# Mutating a minibinder against a HEAT repeat domain-containing protein

The target is a HEAT repeat domain-containing protein.

Target sequence: MVNIGEDRELLKELREITKNKEIWNVVINEVAAKLNENHSDDVKAKVLWLLGEMGLNHPLEVEKYVADIASYLHDDCSKLRERSVNALGRIGRADKHLIVPYLDKIMEMRKNNVEFVFIA

Starting binder: MEELREIVTKYLEKLRNGEADEKEKEKFFDEVREAFSRNGGSESDLEAFLDIMDVIFDYFTNQ

Computed backbone of the complex, before any changes:
């Protein structure tokens, strides 16, 4: 069960991590673990976004979490599907080979679900 | 939104057929930027969208 108060604290924590890029390489594991924990879609969306940014700067450290990120390409929530695609795009900008296995699915999503890209 | 889907679909078809070069990519990127602007898309969402499209272009053209 997701607690709204816990969501707010987690979102605050994620915003502080976002501001402190100098620690990204050491906190990637803690951020990524939240994808496999029972958190709200809002928390997971922020985590996906942050992992994309972290992967752009530290692709080797994010590499082992690419499959976890990509599992959200199939999520029931459209916001999480879009954040997953965006995160993979940021990672792929740094190292395209990390996302090659998912390109066909991403292209399918871009043809069929482009209108969801603006859902906040 | 139907507009953006059409733009993307046509571009991806050109890529798969080997008919898209750097000039076609830049034309596509400009079309996407315009569509994001008209629909109120954020700059962050636009950048991420273009990043994945750039990777797809590289995959089909530079292997």
């Amino acid at each position: 069960m997701v607690n709204i108060g816990e969501d707010r604290e987690l979102l605050k924590e994620l915003r502080e991590i976002t501001k402190n890029k100098e620690i990204w390489n050491v906190v990637i594991n803690e951020v990524a673990a939240k994808l496999n924990e029972n958190h709200s879609d809002d928390v997971k969306a922020k985590v996906l976004w942050l992992l994309g940014e972290m992967g752009l700067n530290h692709p080797l450290e994010v590499e082992k979490y690419v499959a976890d990120i990509a599992s959200y390409l199939h999520d029931d929530c459209s916001k999480l599907r879009e954040r997953s695609v965006n995160a993979l795009g940021r990672i792929g900008r740094a190292d395209k080979h990390l996302i090659v296995p998912y390109l066909d699915k991403i292209m399918e999503m871009r043809k069929n679900n482009v209108e969801f890209v603006f859902i906040a | 939104m139907e507009e953006l889907r059409e733009i993307v679909t046509k571009y991806l078809e050109k890529l798969r057929n080997g008919e898209a070069d750097e000039k076609e990519k830049e034309k596509f990127f400009d079309e996407v930027r315009e569509a994001f602007s008209r629909n109120g898309g954020s700059e962050s969402d636009l950048e991420a969208f273009l990043d994945i499209m750039d990777v797809i272009f590289d995959y089909f053209t530079n292997q």

All structures and binding effects described here are computed predictions, and none has been measured.

## 1. Thr9 to Ile, Asp58 to Asn

Mutating binder Thr9 to Ile and Asp58 to Asn leaves predicted binding about the same. On helix 1, Ile9 rests against target Lys111, which threonine only grazes. On helix 3, either side chain at position 58 just brushes target Lys96, so removing the charge probably costs little. The starting binder remains the template, the best design so far.

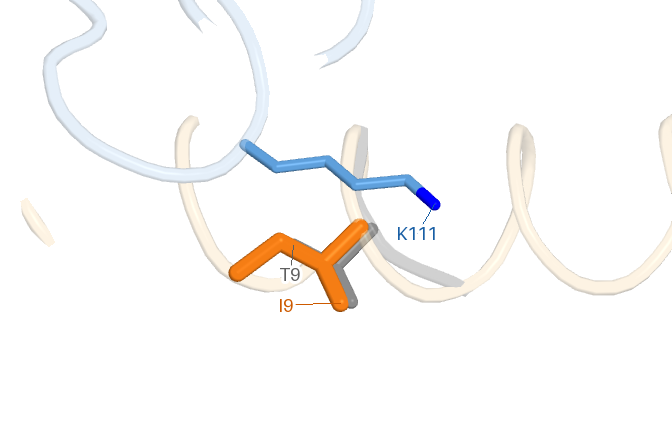
Thr9 to Ile beside target Lys111, with the old side chain gray, the new one orange and target residues blue. These views use one predicted model apiece and draw its polar contacts as dashes; only those that persist from model to model count as bonds in the text.

## 2. Arg16 to Phe, Ala48 to Met

Arg16 to Phe with Ala48 to Met gives a far poorer predicted binder. In the template, Arg16 on helix 1 forms a salt bridge with target Asp104, and Ala48 on helix 3 lies against target Asn86. Methionine may be too bulky there, but the candidate cannot be placed reliably, so its contacts are unknown.

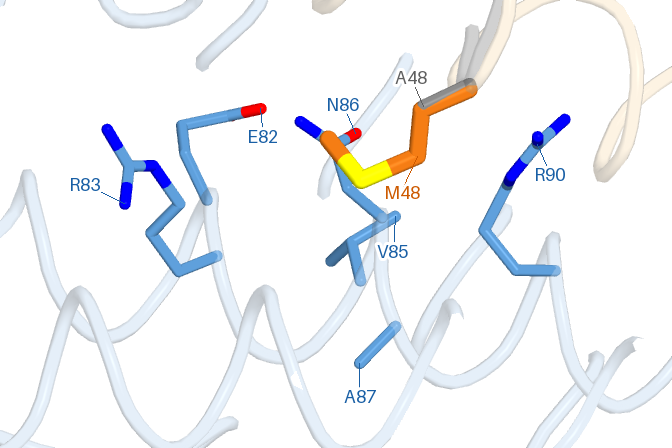
Ala48 to Met, overlaid on the template's pose, near target Val85, Asn86 and Arg90.

## 3. Ile56 to Leu, Phe60 to Tyr

Together, Ile56 to Leu and Phe60 to Tyr are predicted to improve binding greatly. Both sit on helix 3. Position 56 shifts its packing from target Met107 to Leu103, while Tyr60 keeps the ring against Met107 and adds a hydrogen bond to target Asp104. Binder Glu13 also gains a salt bridge with target Lys111. A better hydrophobic fit, the new hydroxyl or both could be responsible. This candidate becomes the template.

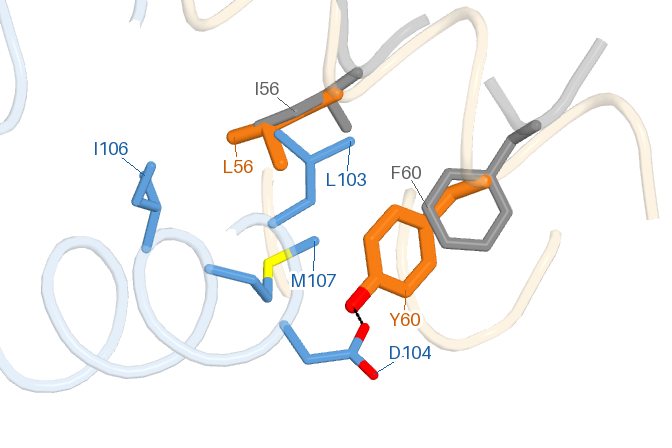
Ile56 to Leu and Phe60 to Tyr beside target Leu103, Asp104 and Met107.

## 4. Ala48 to Asn, Asp51 to Glu

A large predicted loss follows Ala48 to Asn and Asp51 to Glu. The template's Asp51, on helix 3, lies against target Gly89 and pairs with target Arg90 and Arg93. Glutamate keeps the charge, so added size at either position is a plausible cause, though there is no dependable model to check.

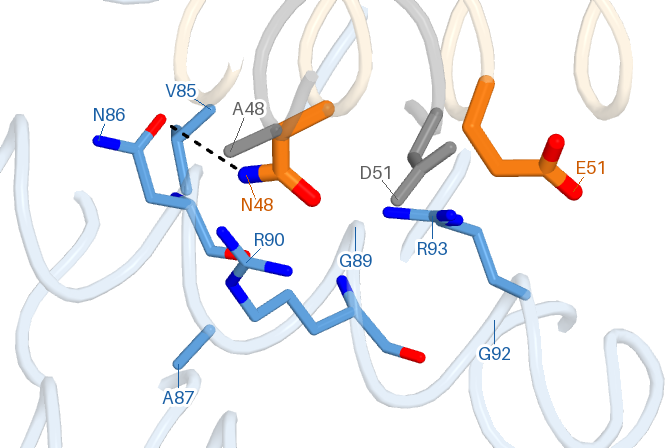
Ala48 to Asn and Asp51 to Glu near target Asn86, Arg90 and Arg93.

## 5. Val8 to Tyr, Ala48 to Tyr

Val8 to Tyr plus Ala48 to Tyr is expected to reduce affinity sharply. In the template, Val8 on helix 1 meets target Phe116, and Ala48 meets target Asn86 and Arg90. Either site may lack room for a ring, but the candidate's placement is uncertain.

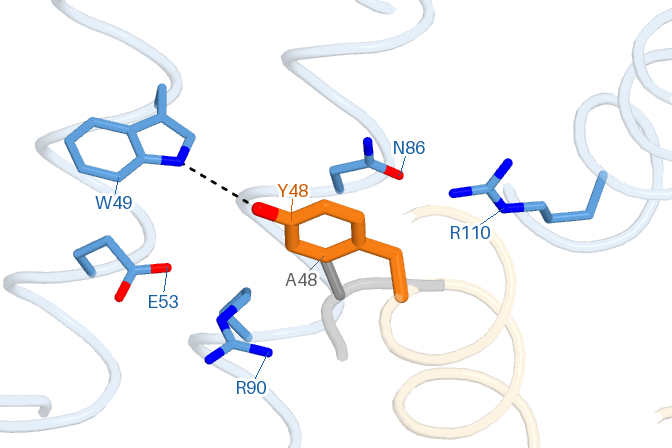
Ala48 to Tyr among target Trp49, Asn86 and Arg90.

## 6. Leu12 to Val, Ala35 to Ser, Tyr59 to Val

The candidate carrying Leu12 to Val, Ala35 to Ser and Tyr59 to Val is far inferior by the score. Leu12 on helix 1 touches target Met107, Arg110 and Lys111, whereas valine keeps only Met107. Val59 still reaches target Leu103, and Ser35 on helix 2 just skims target Phe118. Thinner packing may contribute, though no mutation is isolated.

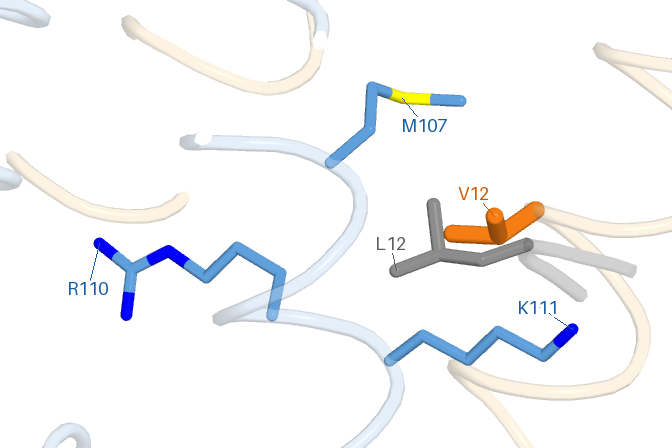
Leu12 to Val beside target Met107, Arg110 and Lys111.

## 7. Leu12 to His, Asp45 to Ser

Changing Leu12 to His and Asp45 to Ser is predicted to impair binding severely. Like valine, histidine keeps target Met107 but loses Arg110 and Lys111. Ser45 gains a hydrogen bond to the backbone of target Ile119, while binder Ser44 loses its bond to target Trp49. The new bond apparently cannot offset these losses.

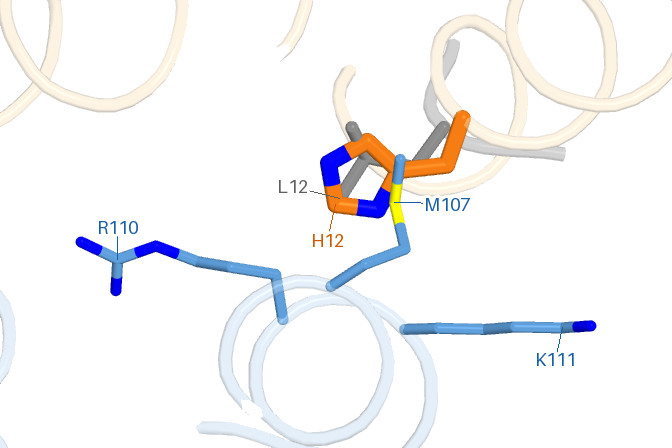
Leu12 to His beside target Met107, Arg110 and Lys111.

## 8. Val8 to Trp, Leu15 to Ile, Tyr59 to Lys

With Val8 to Trp, Leu15 to Ile and Tyr59 to Lys, the candidate is a much poorer predicted binder. The original residues touch target Phe116, Met107 and Leu103, respectively. Bulk, altered branching or charge could each upset these hydrophobic contacts, and no reliable complex emerges to distinguish them.

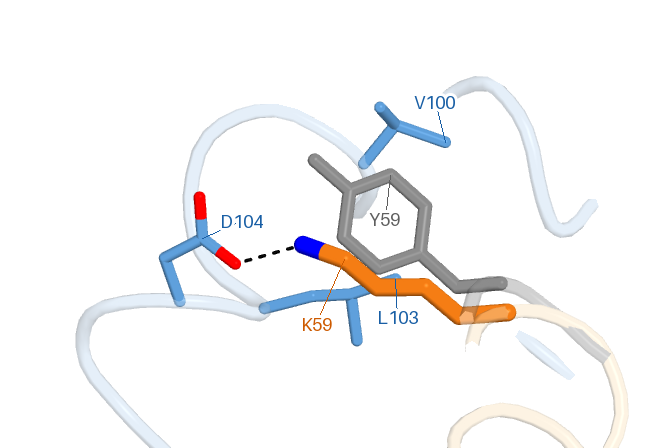
Tyr59 to Lys near target Val100, Leu103 and Asp104.

## 9. Phe36 to Tyr, Ala48 to Leu, Phe49 to Leu

Phe36 to Tyr, Ala48 to Leu and Phe49 to Leu bring a large predicted loss. In the template, Phe36 rests on target Phe118, and Phe49 on target Arg110 and Phe116. Like every earlier candidate that enlarges Ala48, this one has no trustworthy placement. That suggests a tight space, although position 48 never changes alone.

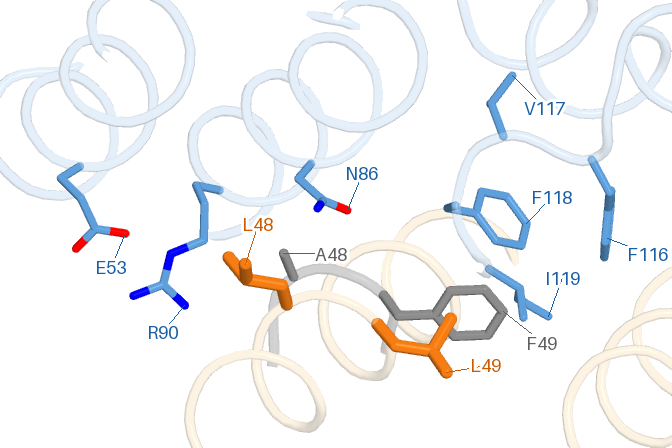
Ala48 to Leu and Phe49 to Leu near target Asn86, Arg90 and Phe116.

## 10. Ser44 to Asp, Leu56 to Ile

Ser44 to Asp combined with Leu56 to Ile is expected to reduce affinity. Asp44, early in helix 3, loses serine's hydrogen bond to target Trp49. The restored Ile56 only grazes target Leu103, where leucine packs closely. This fits a preference for leucine, but either mutation could explain the loss.

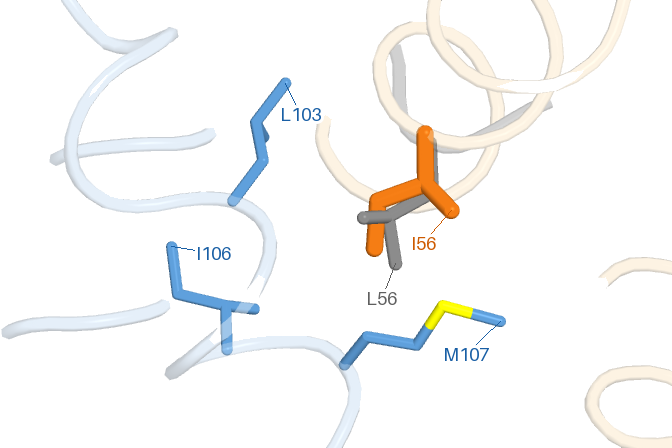
Leu56 to Ile beside target Leu103, Ile106 and Met107.

## 11. Met1 to Arg, Val8 to Ala, Tyr60 to Asn

Mutating Met1 to Arg, Val8 to Ala and Tyr60 to Asn yields a far poorer predicted binder. The template's Met1 and Val8 touch target Phe118 and Phe116, while Tyr60 engages target Asp104 and Met107. Lost hydrophobic surface is a reasonable guess, but the new contacts cannot be assigned.

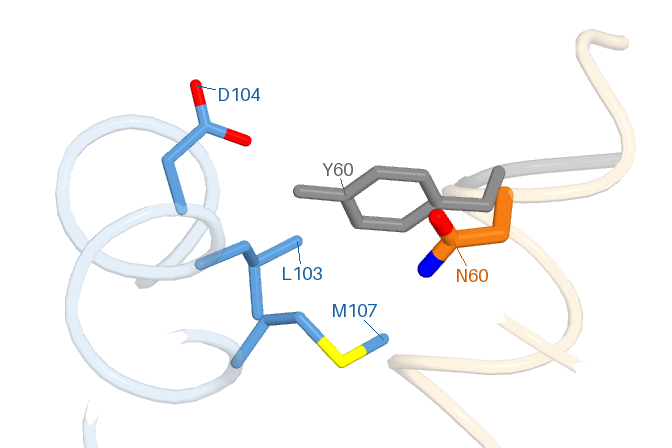
Tyr60 to Asn near target Leu103, Asp104 and Met107.

## 12. Leu15 to Met, Ser44 to Phe

Leu15 to Met with Ser44 to Phe is inferior by the score. Met15 loosens leucine's contact with target Met107, and Phe44 gives up the hydrogen bond to target Trp49 while hardly touching its ring. Larger side chains do not guarantee closer packing.

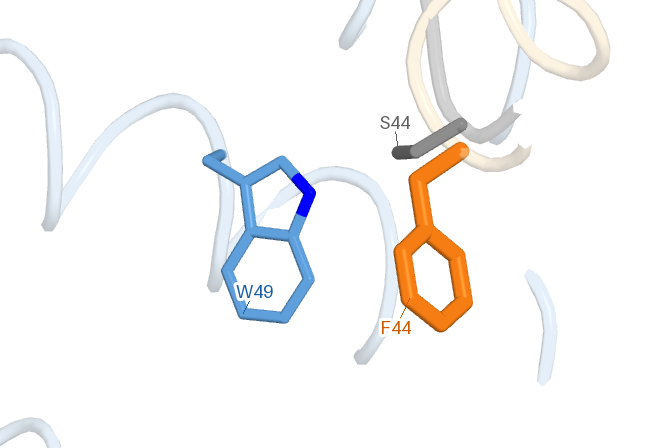
Ser44 to Phe beside target Trp49.

## 13. Leu12 to Ala, Arg16 to Glu, Ser44 to Asn

Leu12 to Ala, Arg16 to Glu and Ser44 to Asn produce a large predicted gain. Arg16 holds a positive charge near target Lys111, and Glu16 replaces that likely repulsion with a salt bridge, although binder Glu13 loses its own bridge to that lysine. Asn44 keeps the hydrogen bond to target Trp49, packs against it and adds a bond to target Glu53.

Ala12 gives up target Met107 but retains Arg110 and Lys111, the reverse of valine and histidine, which hints that those contacts matter more than size. Any of the mutations may drive the gain, and all pass into the new template.

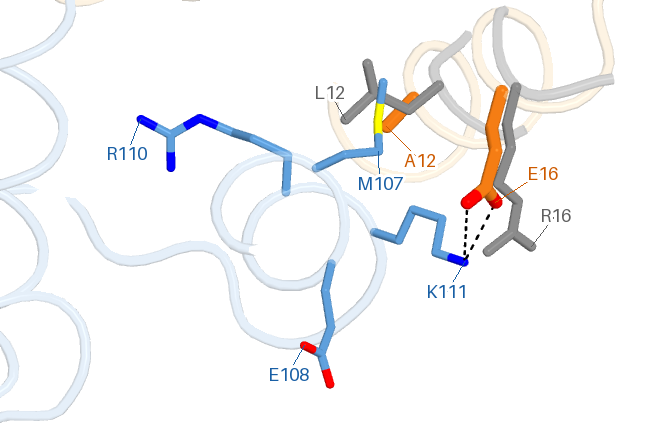
Leu12 to Ala and Arg16 to Glu beside target Met107, Arg110 and Lys111.

## 14. Gly41 to Ile, Asn44 to Tyr

Gly41 to Ile and Asn44 to Tyr are predicted to impair binding. Ile41, in a loop, gains packing against target Phe118 as binder Asn39 loses it. Tyr44 lies against target Trp49, Glu53 and Arg90 but lacks asparagine's hydrogen bonds, apparently a poor trade.

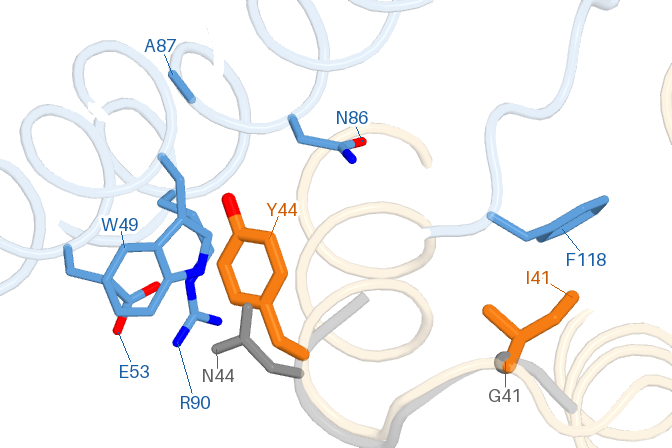
Gly41 to Ile and Asn44 to Tyr with target Trp49, Glu53, Arg90 and Phe118.

## 15. Asn44 to His, Phe49 to Leu, Tyr59 to Lys

The combination of Asn44 to His, Phe49 to Leu and Tyr59 to Lys is far inferior by the score. His44 preserves the hydrogen bonds, and Lys59 keeps target Leu103 while adding a salt bridge to target Asp104. Leu49, however, loses phenylalanine's packing against target Arg110 and Phe116, and helix 1 loses contacts with target Val114. Removing the ring at 49 or 59 may outweigh the new charge pairing.

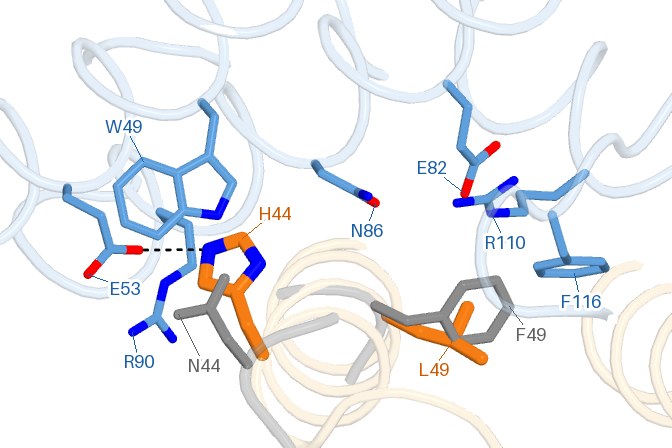
Asn44 to His and Phe49 to Leu with target Trp49, Glu53, Arg110 and Phe116.

## 16. Asp51 to Leu, Tyr59 to Lys

Asp51 to Leu plus Tyr59 to Lys is expected to reduce affinity greatly. Leucine cannot replace aspartate's salt bridges to target Arg90 and Arg93. Still, the bound arrangement is uncertain, and Lys59, which removes a ring from target Leu103, may share the blame.

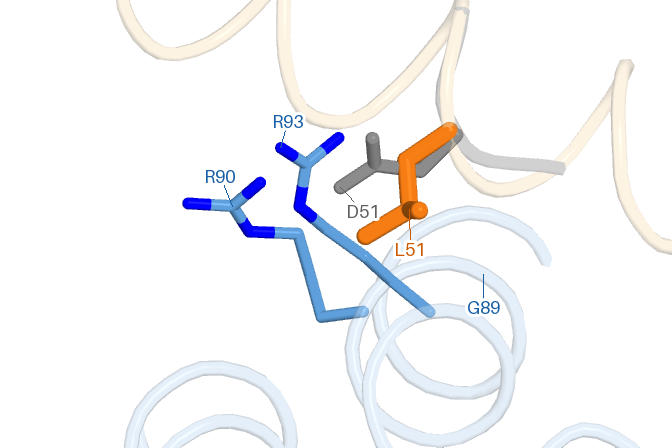
Asp51 to Leu, overlaid on the template's pose, near target Gly89, Arg90 and Arg93.

## 17. Glu13 to Tyr, Phe36 to Ile

A predicted loss accompanies Glu13 to Tyr and Phe36 to Ile. Position 13 touches target Lys111 either way. Phe36 spans target Phe116 and Phe118, whereas isoleucine reaches only Phe118, so reduced aromatic packing seems the likelier cause.

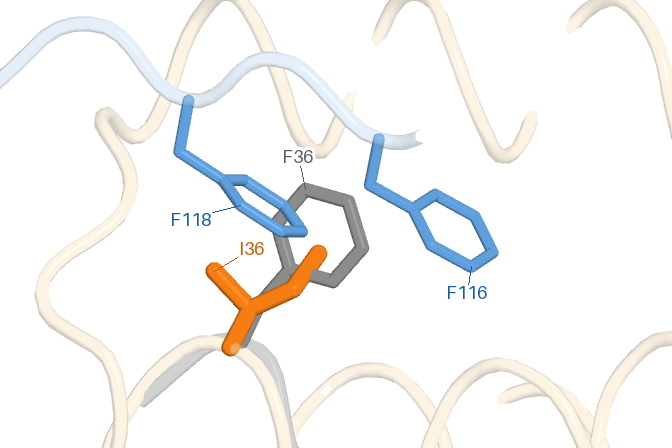
Phe36 to Ile beside target Phe116 and Phe118.

## What this target wants from a binder

Candidate 13 is the best overall and a far better predicted binder than the start. It carries Leu12 to Ala, Arg16 to Glu, Ser44 to Asn, Ile56 to Leu and Phe60 to Tyr.

Final binder: MEELREIVTKYAEKLENGEADEKEKEKFFDEVREAFSRNGGSENDLEAFLDIMDVLFDYYTNQ

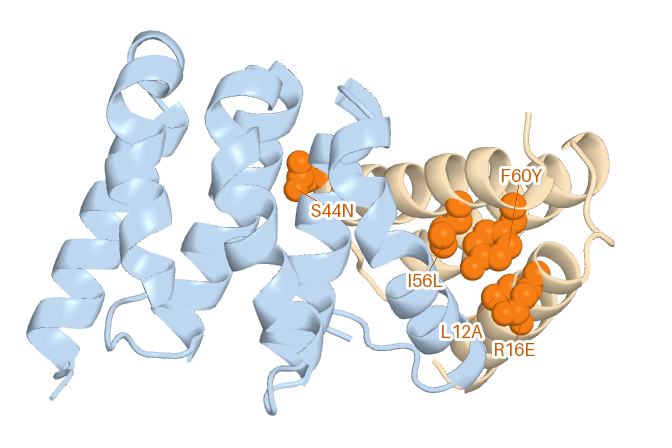
The final complex, with the target pale blue, the binder pale orange and side chains that differ from the start as orange spheres.

Because the mutations come in groups, individual preferences are inferences. On helix 3, the predictions favor a hydrogen-bonding Asn44 beside target Trp49 and Glu53, a small Ala48, and an acidic Asp51 facing target Arg90 and Arg93. They also favor Leu56, Tyr59 and Tyr60 over the target's hydrophobic Leu103 and Met107, with Tyr60 bonding to target Asp104.

Aromatic binder residues at 36 and 49 appear to suit the surface around target Phe116. On helix 1, the favored combination is a compact Ala12 against target Arg110 and Lys111, with an acidic Glu16 pairing with that lysine.

The predictions argue against enlarging binder positions 8 or 48, replacing Asp51, or giving up interface rings, even when a new salt bridge forms.